The target was an autophagy-related protein from a viral metagenome.

Target sequence: MTDAAYKALDFFEHGKVYFTKKILFKDRHSFEKRSSEANKIMEKYSNRIPVICECIGEGLPKIDRNKYLAPSDLSMAQFLYVIRKRIKIKPEQSIYIFVGNSVVVAGCQTIGTVYEHHKDLDGFLYTYYSGENTFG

Starting binder sequence: SNEEFMAMIILLEGMLELAEDEENFDKKIFKKLLKKAKGIDIGPKFLEDKFKKLEKAFKNNDFDEMERLLEEAIGDVKLASRIIVWDEKDIQ

None of the binders described here was made or assayed, and all structures and effects on binding are computed predictions.

## Variant 1: W86Y

W86Y was predicted to leave the binder about as potent as the starting design, which remained the baseline. In a binder loop, W86 lay against target I41, P50, K67, Y68, L69 and F124, with a hydrogen bond to E37 and a backbone hydrogen bond to K67. Tyrosine kept both bonds but no longer reached P50 or F124, suggesting that the smaller ring preserved the essential interactions.

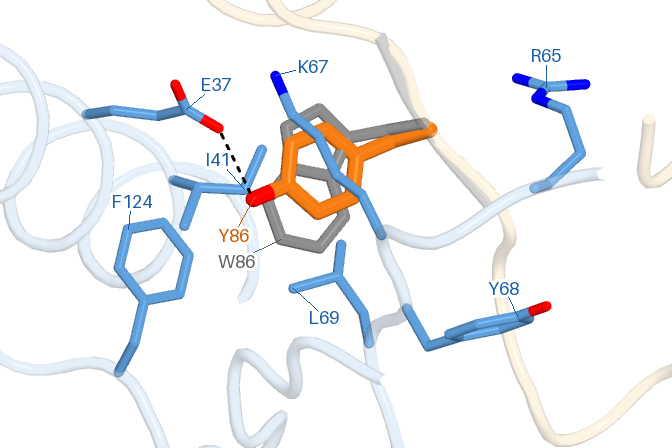
W86Y near target E37, I41, K67, Y68 and L69, with the old side chain in gray, the new one in orange and target residues in blue. In every panel, a dashed line is a polar contact in that particular model; a bond that most other predictions lack is treated as absent in the text.

## Variant 2: I91A

For the I91A variant, predicted binding was essentially unchanged, and the substitution was not retained. I91, near the binder's C terminus, touched target E37, K40 and I41, whereas alanine reached only E37. The lost contacts apparently contributed little.

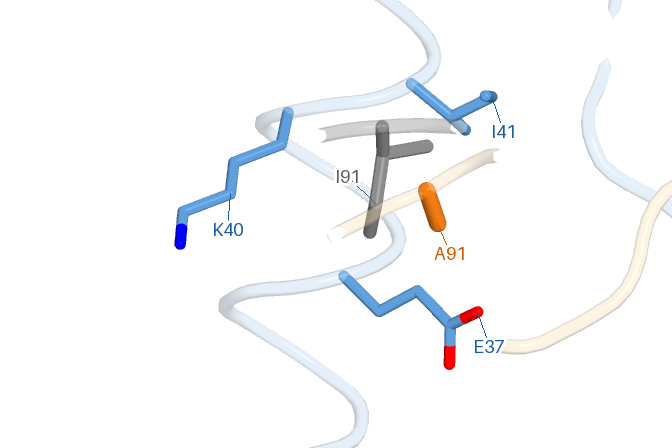
I91A beside target E37, K40 and I41.

## Variant 3: F46E, D76M and I83M

The variant combining F46E, D76M and I83M was predicted to bind less well than the baseline and was discarded. In binder helix 3, E46 added a salt bridge and a backbone hydrogen bond to target K85. In helix 4, M76 gave up the aspartate's hydrogen bond to target Y81 and its salt bridge with K85. Loop residue M83 extended the isoleucine's contacts with target Y68, L74 and V82 to A70 and F79. The lost polar interactions of D76 may have outweighed these gains, but no substitution was examined alone.

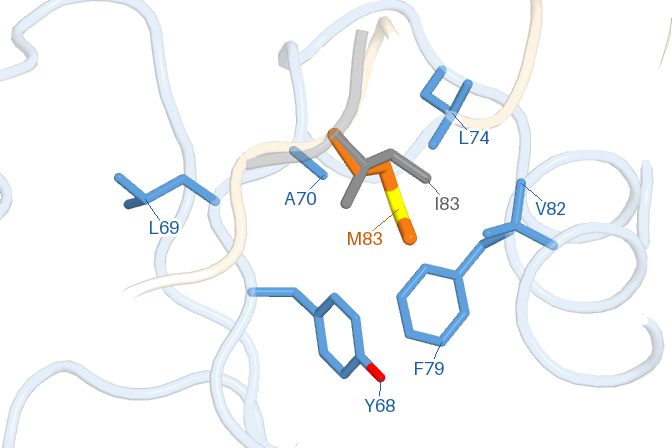
I83M among target Y68, A70, L74, F79 and V82.

## Variant 4: R82F

R82F appeared to harm predicted binding severely and was rejected. R82, in binder helix 4, rested against target P71, formed a salt bridge with D73 and made a backbone hydrogen bond to R48. With phenylalanine, the binder could not be placed reliably, so no new contacts could be assigned. Removal of the positive charge facing D73 was a plausible cause.

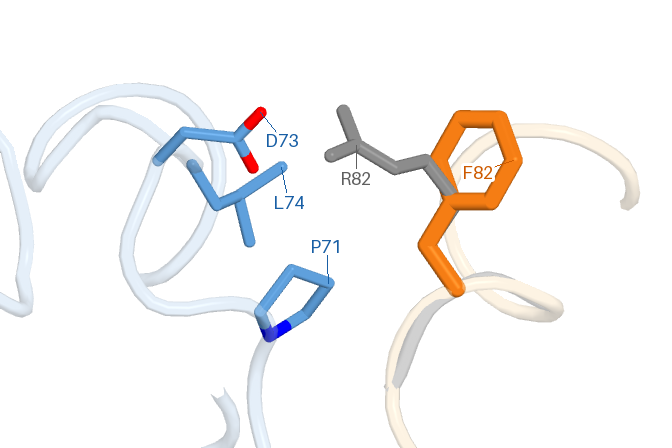
R82F near target P71, D73 and L74.

## Variant 5: P44R

P44R made the binder neither more nor less potent in the prediction, and the baseline stood. P44, in the loop before binder helix 3, touched target D64. Arginine made a backbone hydrogen bond to that residue but no salt bridge, so its charge seemed to find no useful partner.

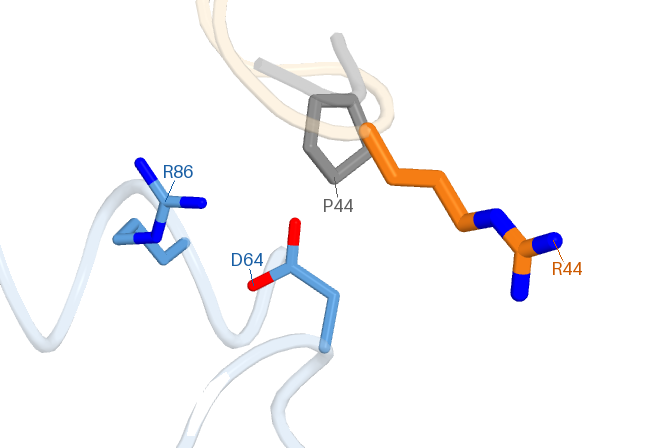
P44R with target D64 and R86.

## Variant 6: A80L, W86Y and I91M

With A80L, W86Y and I91M together, modelled binding stayed about the same, and the set was not kept. L80, in binder helix 4, only grazed target V82 and R86. Y86 kept its backbone bond to target K67 and its contact with L69, but hydrogen-bonded to Y45 instead of E37. M91 left target K40 and I41 for F25, H29, K33 and R34, while still touching E37. The binder's tail thus seemed able to rearrange without net benefit, although opposing effects could have cancelled.

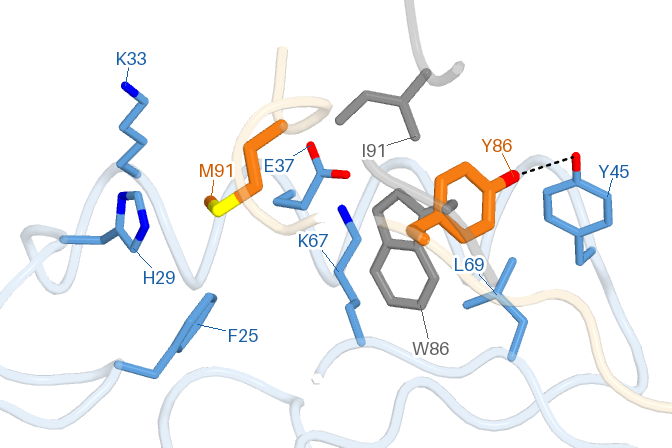
W86Y and I91M with target F25, H29, K33, E37, Y45, K67 and L69.

## Variant 7: A80M

The A80M variant was judged equivalent to the baseline in predicted binding and was set aside. Methionine turned the alanine's marginal contact with target V82 into a definite one. Position 80 evidently had room for a longer nonpolar side chain, but filling it brought no apparent reward.

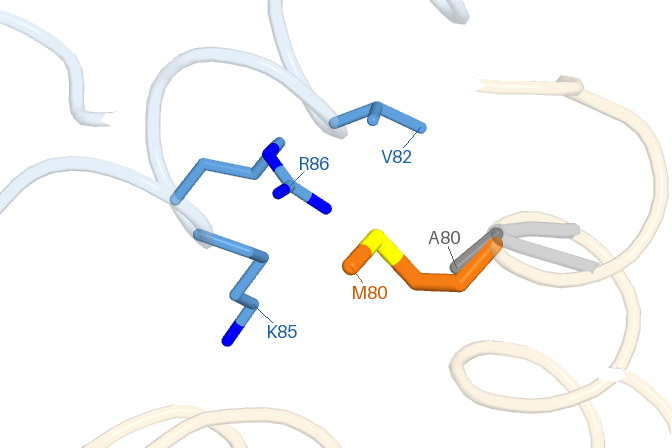
A80M near target V82, K85 and R86.

## Variant 8: P44L

P44L seemed to help predicted binding, and this variant became the baseline. Where proline had touched target D64, leucine lay against K85 and R86. The adjacent binder residue K45 gained a backbone hydrogen bond to target K85 and contacts with R86 and I87, and binder K50 was no longer close to the like charge of K85. Leucine probably suited the hydrocarbon portions of these basic side chains. Relief of proline's backbone constraint seemed an insufficient explanation, since arginine had not helped.

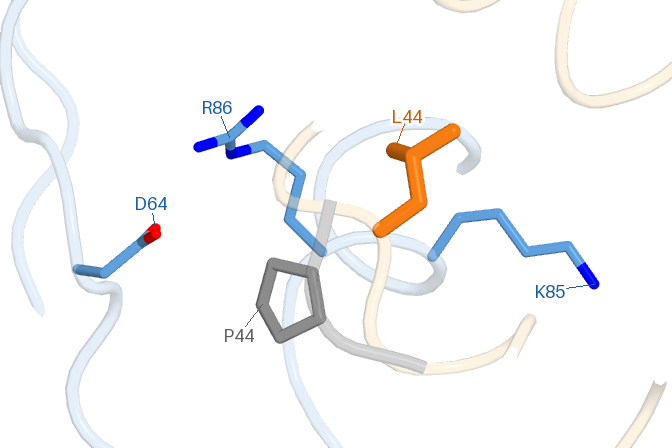
P44L with target D64, K85 and R86.

## Variant 9: K45M, V85I and I91V

K45M, V85I and I91V together rendered the binder less potent in the prediction and were dropped. M45, in helix 3, reproduced the lysine's contacts with target K85 through K88. In the binder's terminal loop, I85 added target R86 to the valine's partners R65 and Y68, while V91 kept I41 and exchanged E37 for K40. Binder E48 lost its salt bridge with target K88, which may have mattered, but the decline could not be traced to any one substitution.

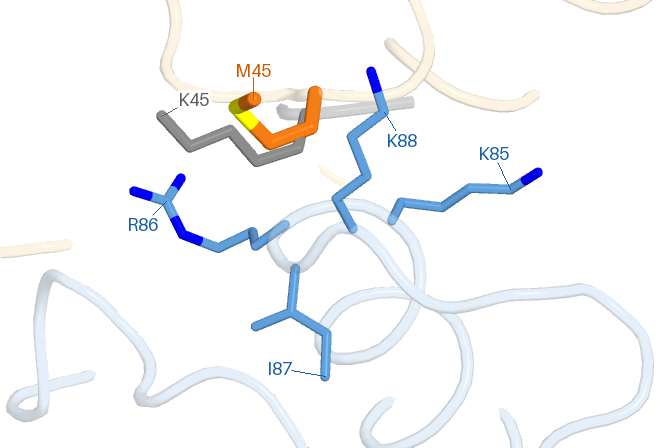
K45M beside target K85, R86, I87 and K88.

## Variant 10: L44Y

For the L44Y variant, computed binding remained at about the baseline level, so leucine was kept. Tyrosine retained the contacts with target K85 and R86 and also reached V82, while binder A80 lost its contact with that valine. Either an aliphatic or an aromatic side chain seemed able to cover this patch.

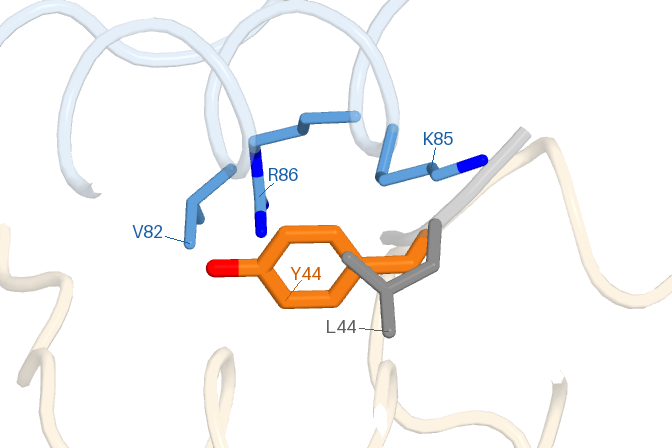
L44Y with target V82, K85 and R86.

## Variant 11: W86Y with L44 present

W86Y, now combined with L44, was predicted to bind better than the baseline and was adopted. Tyrosine preserved the hydrogen bond to target E37, the backbone pairing with K67 and the contacts with I41, Y68 and L69. It lost the tryptophan's contacts with P50 and F124 and a backbone hydrogen bond to R65. These changes did not explain the gain. Since the same substitution had been neutral in the starting design, its value appeared to depend on the surrounding sequence.

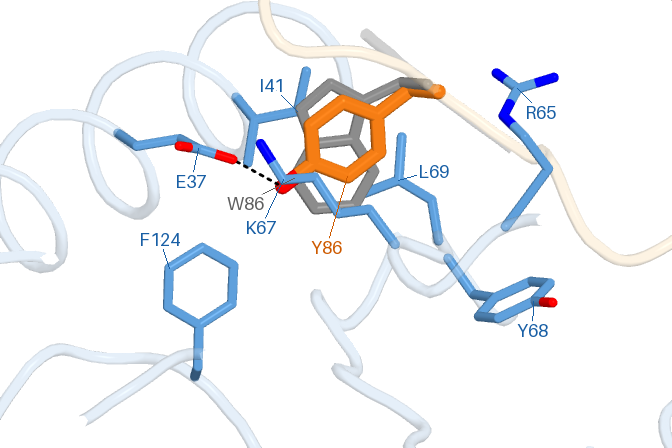
W86Y in the L44 binder, with target E37, I41, R65, K67, Y68, L69 and F124.

## Variant 12: N2K, F46Y and F58L

N2K, F46Y and F58L jointly appeared to favor binding in the model, and all three entered the baseline. Binder positions 2, in helix 1, and 58, in helix 3, had no persistent contact with the target before or after. Y46 lay against target K85 and bonded to its backbone, as phenylalanine had, while binder D76 lost its salt bridge with K85. The contacts offered no explanation for the improvement, and no single substitution could be credited.

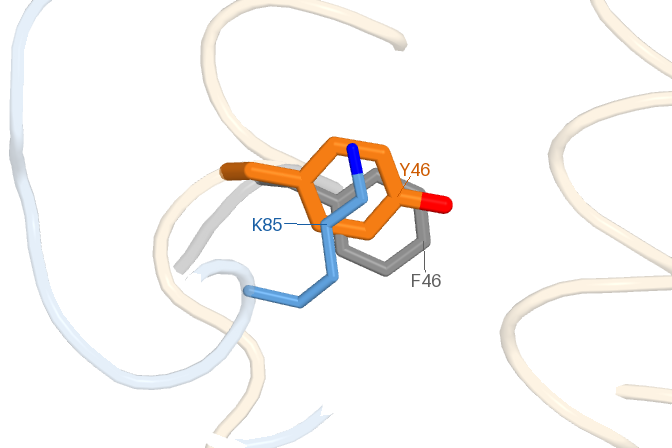
F46Y beside target K85.

## Variant 13: R82L, V85I and D90L

R82L, V85I and D90L were together predicted to make the binder far less potent and were rejected. L82 lost the salt bridge with target D73 and only brushed R48, L69 and P71. I85 again reached target R86, and L90, in the binder's tail, lost the aspartate's backbone hydrogen bond to target K44. Binder D87 also lost its salt bridge with target R65. Given the result for R82F, removal of the arginine was the likeliest main cause, although the other substitutions may have contributed.

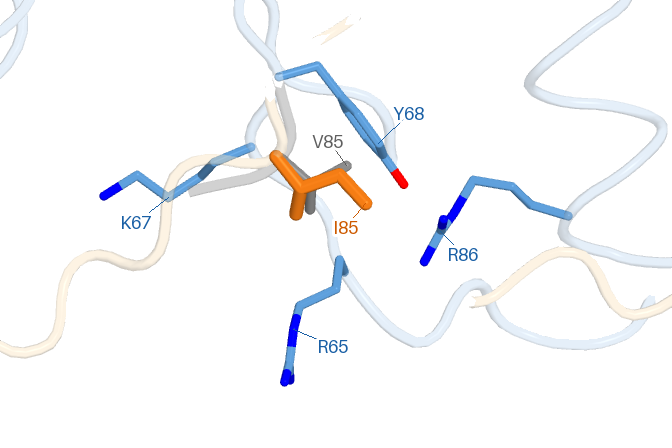
V85I among target R65, K67, Y68 and R86.

## Variant 14: N24D

For the N24D variant, binding was expected to be largely unaffected, and the baseline was retained. Neither residue at this binder loop position made a lasting contact with the target. A salt bridge appeared elsewhere, between binder D49 and target K88, without evident benefit.

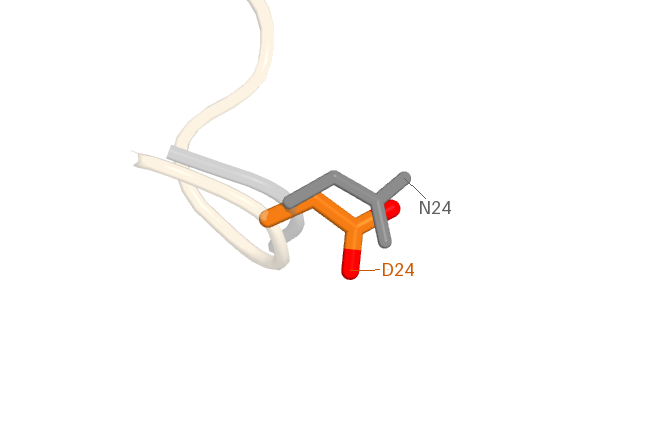
N24D, with no target residue near enough to be drawn.

## Variant 15: D87P

The D87P variant was judged far worse than the baseline in predicted binding and was discarded. In the binder's terminal loop, proline still touched target R65 but could not form the aspartate's salt bridge. The neighboring Y86 lost its hydrogen bond to target E37 and its contacts with I41 and Y68, while binder E88 gained contacts with target F25 and R28. Proline probably both removed a favorable charge and distorted the backbone that positioned Y86.

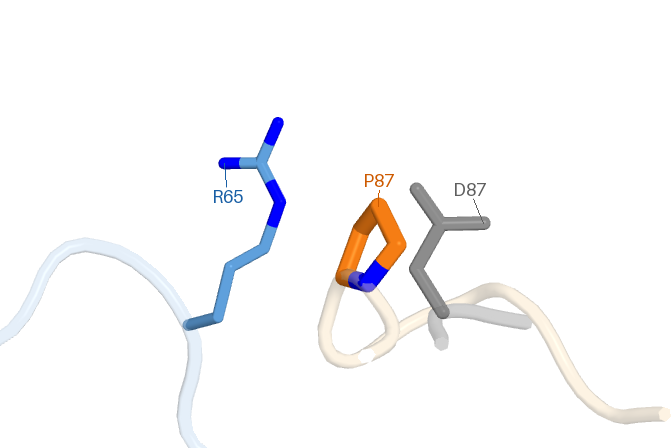
D87P near target R65, with the previous binder superimposed on the new pose.

## Variant 16: I83V

I83V seemed to weaken predicted binding and was not carried forward. Binder I83 sat in a hydrophobic pocket formed by target Y68, L74, F79 and V82. Valine, one carbon smaller, no longer reached L74, and binder E88 lost its salt bridge with target K67. Incomplete filling of the pocket was a reasonable explanation.

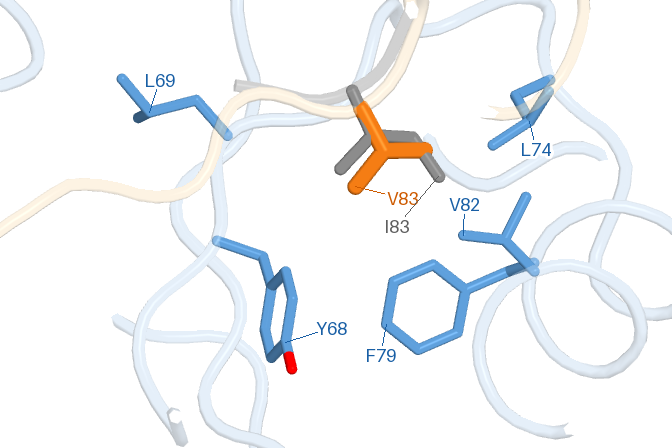
I83V among target Y68, L74, F79 and V82.

## Variant 17: A80G

A80G lowered the binder's predicted potency, so alanine was retained. In this baseline the alanine methyl group rested on target V82, which glycine scarcely contacted. Glycine also tends to destabilize helices and may have loosened binder helix 4. As methionine had been tolerated earlier, the position appeared to need a side chain, though not a large one.

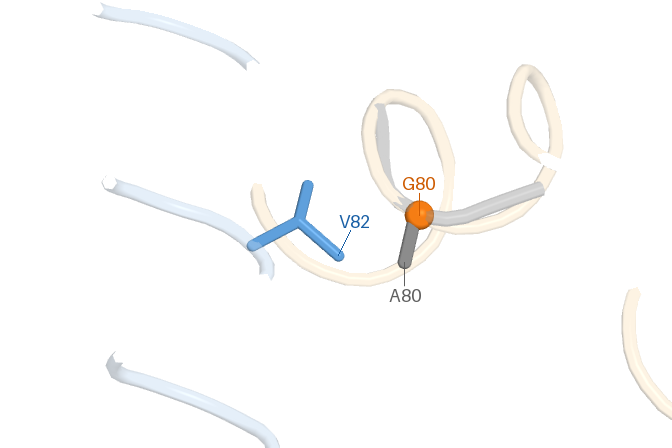
A80G beside target V82.

## Variant 18: I84V, Y86H and E88M

With I84V, Y86H and E88M, modelled binding deteriorated sharply, and the variant was rejected. Along the binder's terminal loop, V84 kept its backbone pairing with target L69 but lost Y45 and R48. H86 stayed paired with target K67 but lost the hydrogen bond to E37 and the contacts with I41, Y68 and L69. M88 gave up the salt bridge with K67, and binder D90 lost its bond to target K44. The individual effects were not separable, but backbone pairing alone seemed unable to compensate for the lost side-chain interactions.

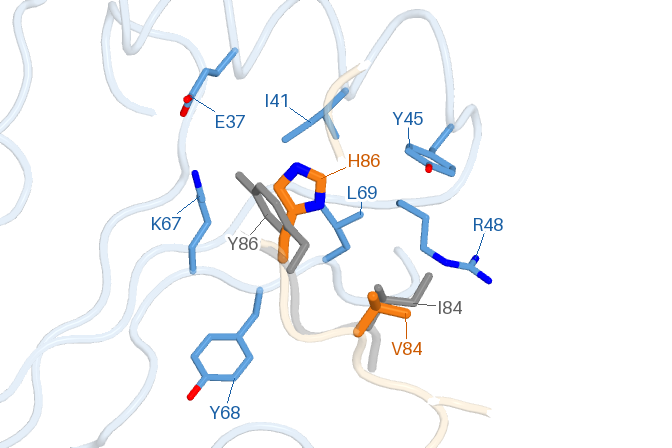
Y86H and I84V with target E37, I41, Y45, R48, K67, Y68 and L69.

## The resulting design

The best design overall was variant 12, which carried N2K, P44L, F46Y, F58L and W86Y. It was predicted to bind far better than the starting design, and its interface was modelled with confidence.

Final binder sequence: SKEEFMAMIILLEGMLELAEDEENFDKKIFKKLLKKAKGIDIGLKYLEDKFKKLEKALKNNDFDEMERLLEEAIGDVKLASRIIVYDEKDIQ

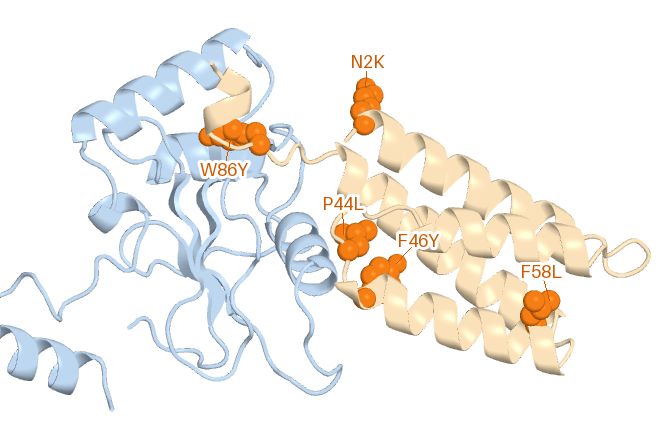
The final complex, with the target in pale blue, the binder in pale orange and the side chains that differ from the start as orange spheres.

## What the predictions favored

The predictions favored a binder whose residues 82 to 87 ran along the target strand K67 to L69, with backbone hydrogen bonds from positions 84 and 86. Within this segment they favored arginine at 82, opposite target D73; isoleucine at 83, filling the pocket of Y68, L74, F79 and V82; and aspartate at 87, opposite R65. Position 86 suited a large aromatic residue able to hydrogen-bond to target E37, with tyrosine preferred once L44 was present. Isoleucine at 84, reaching target Y45 and R48, was supported less directly, having been changed only in combination.

At a second patch, the predictions favored leucine or tyrosine at binder position 44, against target K85 and R86, with the backbone of residues 45 and 46 bonded to K85. In helix 4, alanine sufficed at position 80, and D76 retained a hydrogen bond to target Y81. Position 91 tolerated a smaller side chain.

The changes to avoid, according to the predictions, were a nonpolar residue at 82, proline at 87, valine at 83 and glycine at 80. Isoleucine at 85 and histidine at 86 occurred only in poorer combinations and remained suspect. Additional contacts alone did not reliably improve predicted binding.